The target was the bacterial putative N-acetyltransferase YsnE.

Target sequence: MLVTTIREIQPKDNENVARVIRKVLEDLGVPKVGTAYADKALDQMFENYDVPRADYFVAEENGRIIGCAGIAQLENYEGNVCELQKMYFLEEARGKGLGIKMINRCLDRATEYGYEHCYLETMPYMEDAQKLYLKSGFHYIKEPMGNTGHYSCPVWMLKSL

Starting minibinder sequence: QPIEFDSPEAQRRFYRRQKAQLERLIRRLERDGADPRLIERLRRELREMEEKGPDDPSVFEPFNRRNMALAVR

Backbone model:
């Protein structure tokens, strides 16, 4: 029987979280140079979220990290809005309901922090993720919030909390 | 540092995949009756992607964003 839990990231998780994120990026075909793949901040995910009103969570199956996601204050935006950030799951995590469990954990924490809305950006190629976000109560919006995107094709979604 | 692919073929393969997936998103939103203004904005994004082409590095700029959410199916 496989046991899965969602818990807050700890400093000991940094190496495994970075490995999960880079594996997912690699599976998506994201180049290793000049992209998020090479971002050294991925090696310090605990520290990145050790700030007020932010948390990062890991999904653990029998002691092995297979997914992660977090929330933090939306940067460069004056509203009471958090952002769902850096949500990554290994292929083996599919079909286990972990995505919805992780989103619910993140949104529950955002509500505990008093955020009024949760914002996210994703890519067009993340069709199943977008369906998950819709089922979680997110809706598409026409313009980005906070950091204005360039003319590439990010997808923007928002949920009232 | 500029985005580097393993080969020109890898770069063009990545571009084609992104373009096809944006096209699929647009079709899904049309089927589901989404706001026509959102659909038109996404069609403009697709046209811009096509105008830049697979060899213009700026077409891949979204992959430099640190906060972009990615999720599992």
């Amino acid at each position: 029987m496989l046991v899965t839990t969602i818990r807050e990231i700890q400093p000991k998780d940094n190496e495994n979280v970075a490995r999960v994120i880079r594996k997912v990026l690699e599976d998506l075909g994201v180049p290793k140079v000049g992209t998020a793949y090479a971002d050294k901040a991925l090696d310090q995910m605990f520290e990145n979220y050790d700030v007020p009103r932010a948390d990062y969570f890991v999904a653990e199956e029998n002691g092995r990290i297979i997914g992660c996601a977090g929330i933090a204050q939306l940067e460069n935006y004056e509203g009471n809005v958090c952002e769902l950030q850096k949500m990554y799951f290994l292929e083996e995590a599919r079909g286990k309901g972990l995505g919805i469990k992780m989103i619910n954990r993140c949104l529950d924490r955002a509500t505990e922090y008093g955020y009024e809305h949760c914002y996210l950006e994703t890519m067009p190629y993340m069709e199943d993720a977008q369906k998950l976000y819709l089922k979680s109560g997110f809706h598409y919006i026409k313009e980005p919030m906070g950091n204005t995107g360039h003319y590439s094709c990010p997808v923007w979604m928002l949920k009232s909390l | 540092q500029p985005i580097e692919f393993d080969s020109p073929e890898a770069q063009r393969r990545f571009y084609r995949r992104q373009k096809a997936q944006l096209e699929r998103l647009i079709r899904r939103l049309e089927r589901d009756g989404a706001d026509p203004r959102l659909i038109e904005r996404l069609r403009r994004e697709l046209r811009e992607m096509e105008e830049k082409g697979p060899d213009d590095p700026s077409v891949f700029e979204p992959f430099n964003r640190r906060n972009m959410a990615l999720a599992v199916r």

Every structure and effect described here came from a model's prediction of the interface, not from measurement.

## Candidate 1

Leu22→Val/Pro62→Ala was predicted to be harmless. The edits shortened a side chain in binder helix 1 and removed a proline from helix 3. The model could not place the binder reliably before or after, and the starting sequence remained the working design.

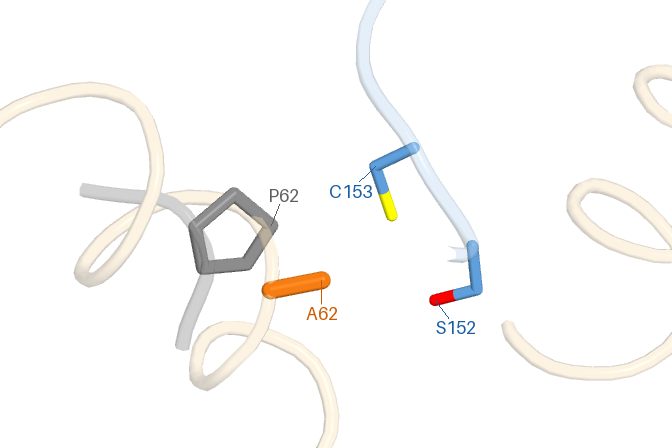
Pro62→Ala is shown near target Ser152 and Cys153, with the old binder overlaid on the new pose (old side chain gray, new orange, target residues blue). Here and below, any dashes link polar atoms that lie close in one sampled model; the text follows the consensus of the predictions, so the two can differ.

## Candidate 2

Arg17→Ser/Arg73→His also made no predicted difference. Removing arginines from helix 1 and the binder's C-terminus reduced its positive charge but left its placement uncertain. Neither edit was kept.

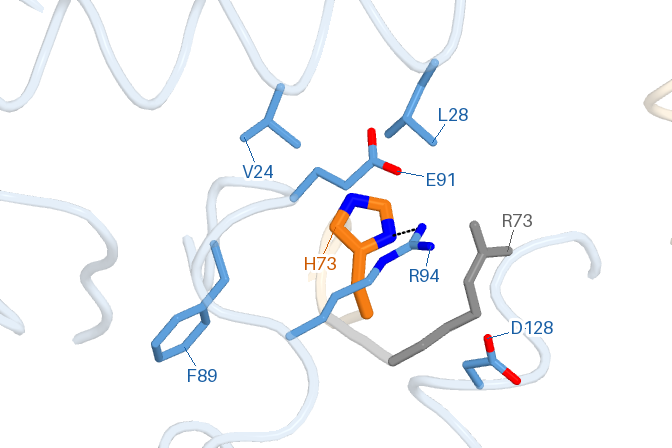
Arg73→His is shown with target residues including Phe89, Arg94 and Asp128.

## Candidate 3

Arg65→Ile/Val72→Leu was predicted to be helpful and gave a new working design. The binder now had a defined pose, in which Ile65 of its C-terminal tail brushed target Ala36 and Tyr125, while Leu72 rested against target Leu90. A more hydrophobic tail may have been easier to bury, though neither edit was tested alone.

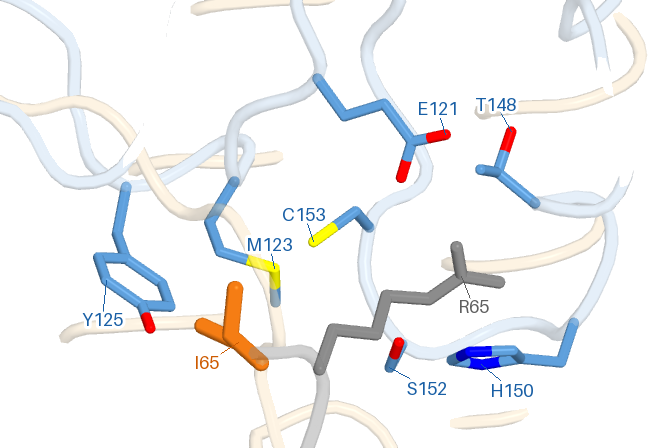
Arg65→Ile is shown with target residues including Glu121, Met123 and Tyr125.

## Candidate 4

Arg73→Phe was harmless in the prediction and was not retained. The binder's terminal arginine had formed a salt bridge with target Asp128. Phenylalanine instead lay against target Leu132 and made a backbone hydrogen bond to target Arg94, apparently an even exchange.

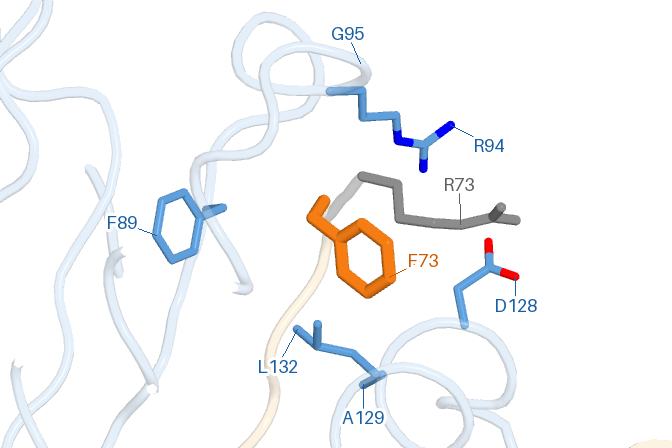
Arg73→Phe is shown with target residues including Arg94, Asp128 and Leu132.

## Candidate 5

The model rated Phe63→Ile/Asn64→Leu/Arg73→Phe as harmless. Binder Phe63 in helix 3 had packed against target Met123 and Tyr125, whereas isoleucine only grazed target Thr35 and Ala36. Binder position 64 lost its light contacts, and Phe73 replaced the salt bridge with packing against target Asp128, Ala129 and Leu132. Gains and losses may have cancelled, and the working design stood.

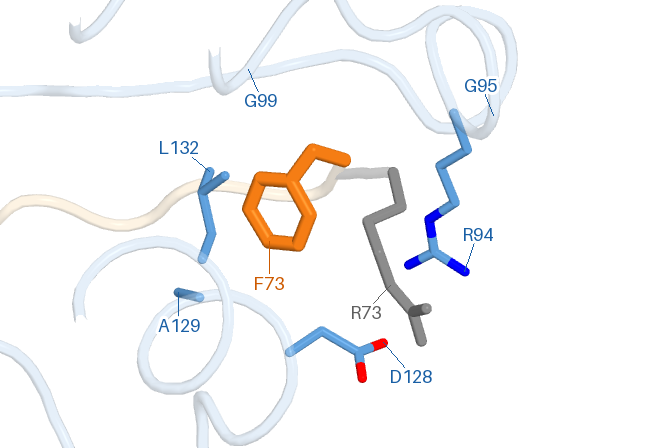
Arg73→Phe is shown with target residues including Asp128, Ala129 and Leu132.

## Candidate 6

Arg66→Ser/Arg73→Phe was predicted to be neutral and was set aside. Binder position 66 kept its hydrogen bond to target Lys86, as a backbone interaction can when the side chain changes. Phe73 traded the salt bridge for target Met87, Phe89, Gly99 and Leu132. Binder Asn67 and Met68 gained contacts while Phe63 left target Tyr125, a rearrangement with no net benefit.

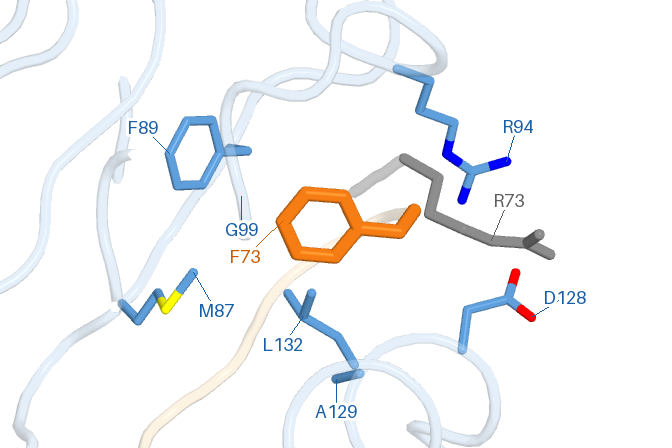
Arg73→Phe is shown with target residues including Met87, Phe89 and Leu132.

## Candidate 7

Ala34→Glu/Leu70→Lys/Ala71→Gly came out as helpful in the prediction, and all three edits were carried forward. Binder loop position 34, previously without a stable partner, now lay against target Tyr140. Leu70 had made backbone hydrogen bonds with target Met87 and Tyr88 and packed against Tyr88 and Met126; lysine instead formed a salt bridge with target Glu121. The faint contacts of binder position 71 moved to target Glu83 and Gln85.

The pose shifted as well, giving binder Ile65 a backbone hydrogen bond with target Gly34 and bringing binder Met68 against target Ala36. The new charge pair and a flexible glycine may have encouraged this rearrangement, but the contributions could not be separated.

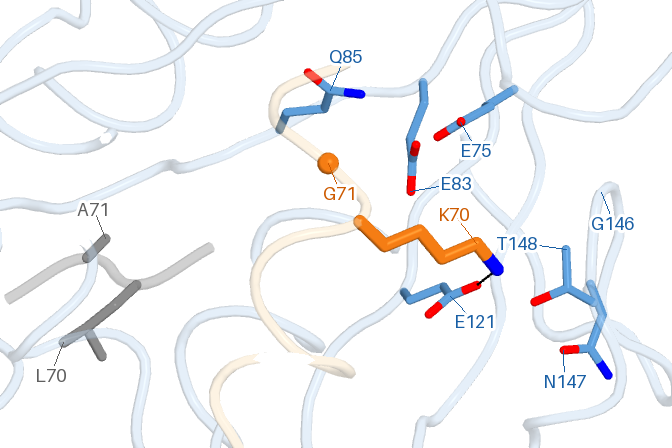
Leu70→Lys/Ala71→Gly is shown near target Glu83, Gln85 and Glu121, with the old binder overlaid on the new pose.

## Candidate 8

Pro2→Ile/Glu34→Leu was predicted to be harmful and was discarded. Binder position 2 still skimmed target Val33 and Gly34, and binder position 34 still met target Tyr140. Elsewhere, binder Arg17 gained a hydrogen bond to the backbone of target Asp27, while binder Arg37 stopped packing against target Lys142. These contacts did not clearly explain the decline.

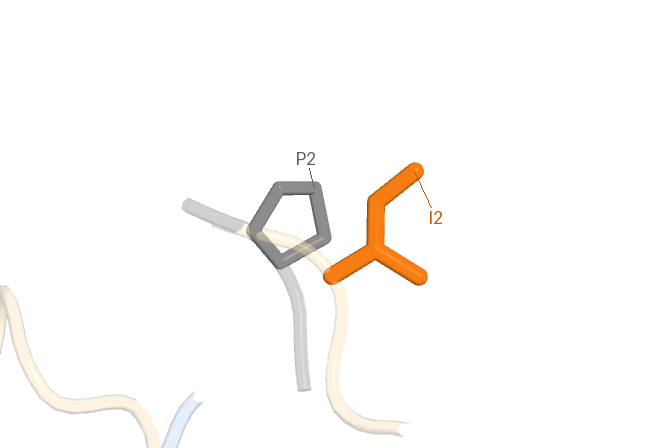
Pro2→Ile is shown with no target residue near enough to be drawn.

## Candidate 9

The single edit Arg37→Asp was predicted to be helpful and joined the working design. Arginine in binder helix 2 had placed a positive charge beside target Lys142. Aspartate formed a salt bridge with that same lysine, so the gain most likely came from turning repulsion into attraction.

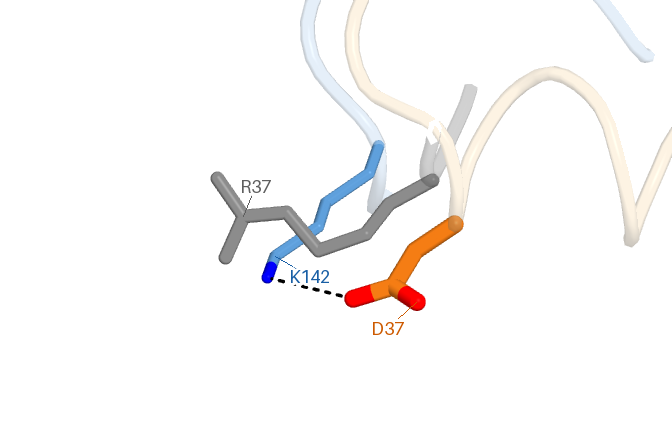
Arg37→Asp is shown with target Lys142.

## Candidate 10

Gln21→Gly was helpful according to the model and was kept. Glutamine in binder helix 1 had packed against target Tyr125, whereas glycine only lightly touched Pro124 and Tyr125. The pose moved: binder Met68 reached target Val30, while binder Gln1 and Phe63 lost their packing against target Gly34 and Tyr125, respectively. Glycine usually destabilizes a helix, but here removing the side chain may have let the binder settle more comfortably.

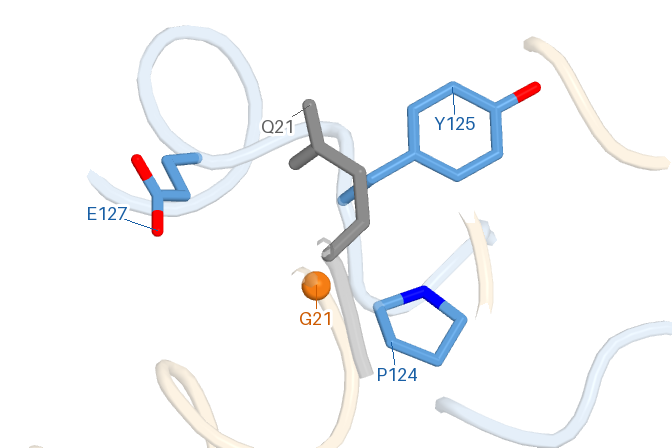
Gln21→Gly is shown with target Pro124, Tyr125 and Glu127.

## Candidate 11

Pro62→Ile/Arg73→Thr was predicted to be harmless, leaving the working design unchanged. Binder position 62 remained in marginal contact with target Ser152 and Pro154. Thr73 made a backbone hydrogen bond with target Met87, which arginine had only brushed, but this brought no evident advantage.

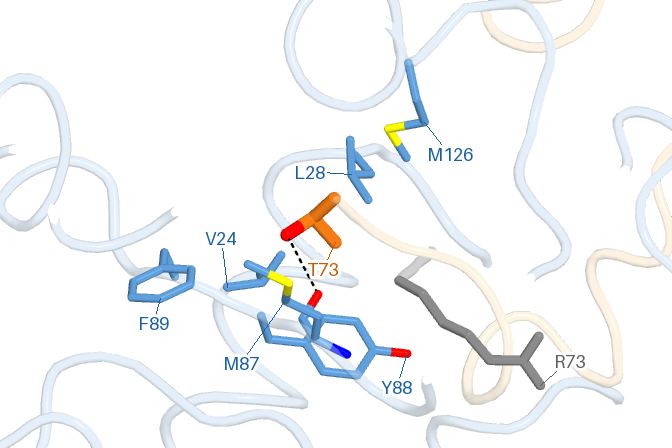
Arg73→Thr is shown near target Met87, Tyr88 and Phe89, with the old binder overlaid on the new pose.

## Candidate 12

For Glu4→Arg/Gly71→Asn the predicted effect was neutral, and neither edit was adopted. Binder position 4 kept its packing and backbone hydrogen bond with target Val33, suggesting that its main chain mattered more than its charge. Position 71 lost only slight contacts with target Glu121 and Cys153.

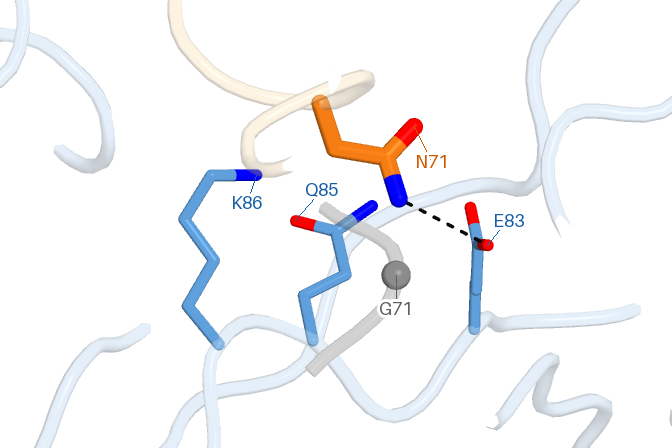
Gly71→Asn is shown near target Glu83, Gln85 and Lys86, with the old binder overlaid on the new pose.

## Candidate 13

Gly21→Met/Leu72→Tyr/Arg73→Asp was harmful in the prediction and was dropped. All three binder positions had made only light contacts before. Met21 now packed against target Tyr125, Tyr72 hydrogen-bonded to that tyrosine within a patch including target Leu25, Tyr88 and Met123, and Asp73 hydrogen-bonded to target Tyr133.

However, binder Phe63 returned to target Tyr125 and binder Met68 left target Val30, reversing changes that had accompanied Gly21. Renewed bulk at position 21 may have undone that fit, although the tail edits could also have been responsible.

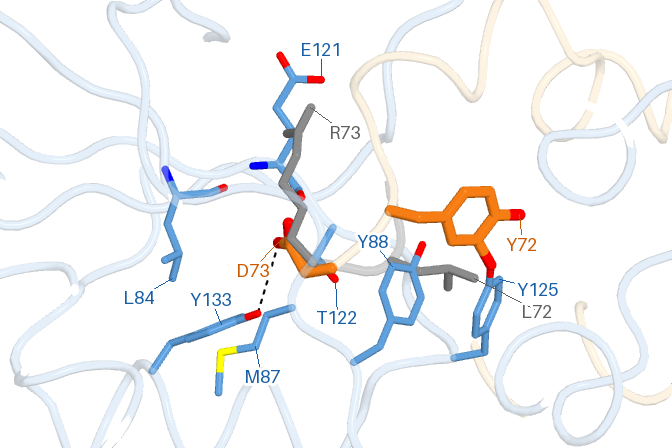
Leu72→Tyr/Arg73→Asp is shown with target residues including Tyr88, Tyr125 and Tyr133.

## Candidate 14

Leu25→Glu/Leu38→Gln/Leu72→Ser was predicted to be severely harmful and was rejected. Binder Leu25 in helix 1 had covered target Pro124, Leu38 in helix 2 had rested on target Tyr140, and Leu72 had loosely touched a largely hydrophobic patch. With all three made polar, the model could no longer settle on a pose. Lost hydrophobic packing was the likely cause, perhaps compounded by a less stable binder fold.

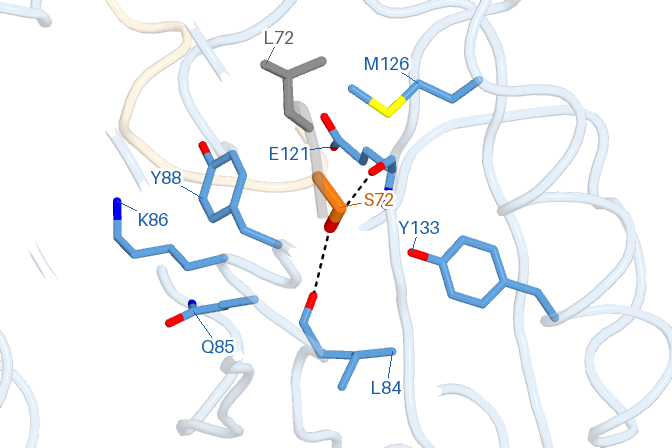
Leu72→Ser is shown with target residues including Lys86, Tyr88 and Met126.

## Candidate 15

Arg73→Phe, now made in the shifted pose, was again predicted to be harmless and was not kept. Arginine had grazed target Met87 and Tyr133, whereas phenylalanine packed against target Met87, Tyr88, Phe89 and Met126. The chain end may have been too mobile for this packing to matter.

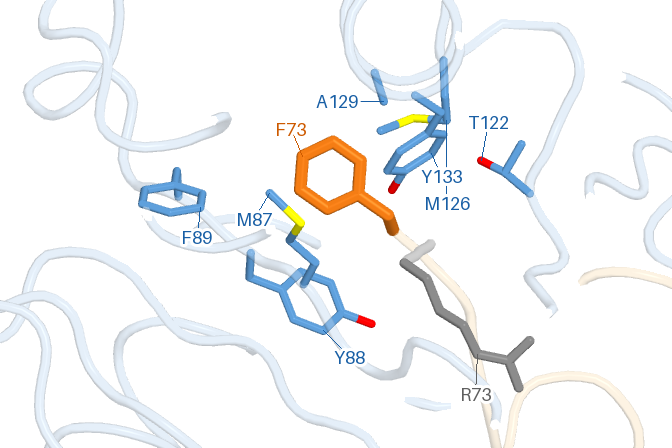
Arg73→Phe is shown with target residues including Met87, Tyr88, Phe89 and Met126.

## Candidate 16

The model predicted Arg17→Met/Gln18→Phe to be helpful, and both helix 1 edits were retained. Binder Arg17 had touched target Leu28 and hydrogen-bonded to its backbone; methionine turned to target Tyr125. Gln18 had packed against that tyrosine alone, whereas phenylalanine spanned target Met123, Pro124 and Tyr125. Although binder Phe63 left target Met123, the two nonpolar side chains together probably matched this hydrophobic loop better.

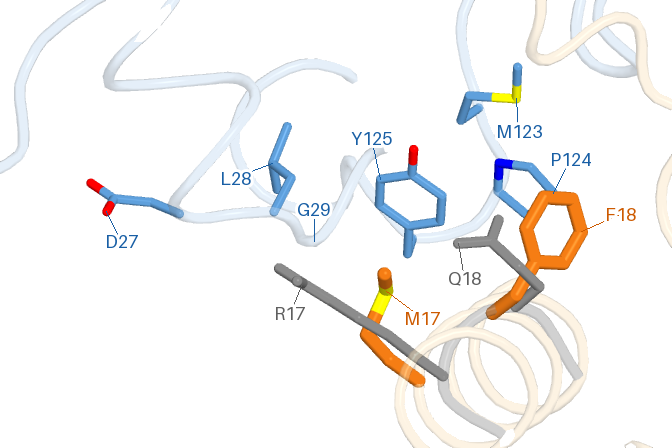
Arg17→Met/Gln18→Phe is shown with target residues including Leu28, Met123, Pro124 and Tyr125.

## What the predictions favored

Candidate 16 was the best design overall, with a confidently predicted interface that ranked far above the start. It carried Arg17→Met/Gln18→Phe/Gln21→Gly/Ala34→Glu/Arg37→Asp/Arg65→Ile/Leu70→Lys/Ala71→Gly/Val72→Leu.

Final sequence: QPIEFDSPEAQRRFYRMFKAGLERLIRRLERDGEDPDLIERLRRELREMEEKGPDDPSVFEPFNIRNMAKGLR

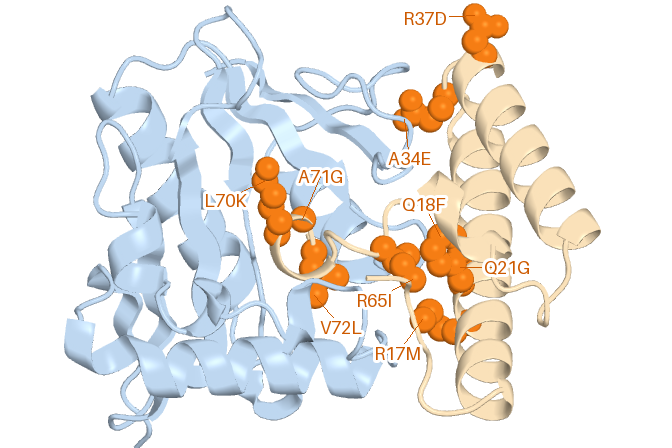
The final complex is shown with the target pale blue, the binder pale orange and the side chains that differ from the start as orange spheres.

The predictions favored nonpolar cover for the target loop from Met123 to Tyr125. Binder Phe14, Met17, Phe18, Leu22 and Leu25 supplied it from helix 1, with glycine preferred at position 21, and Ile65 and Met68 added to it from the tail. Binder Leu29 and Leu38 similarly covered target Tyr140.

Around these patches, the modelled interface paired opposite charges: binder Asp35 and Asp37 with target Lys142, and binder Arg24 with target Glu127. Of these, only Asp37 was tested directly. Backbone hydrogen bonds joined binder positions 4 and 66 to target Val33 and Ala36, and binder positions 68 and 69 to target Tyr88 and Lys86.

The predictions argued against a positive charge beside target Lys142, against making binder leucines 25, 38 and 72 polar together and, less certainly, against bulk at position 21. Pro2→Ile/Glu34→Leu was also disfavored, for unclear reasons. Extra packing at binder position 73 repeatedly brought no predicted gain, so added contacts alone were a poor guide to a better design.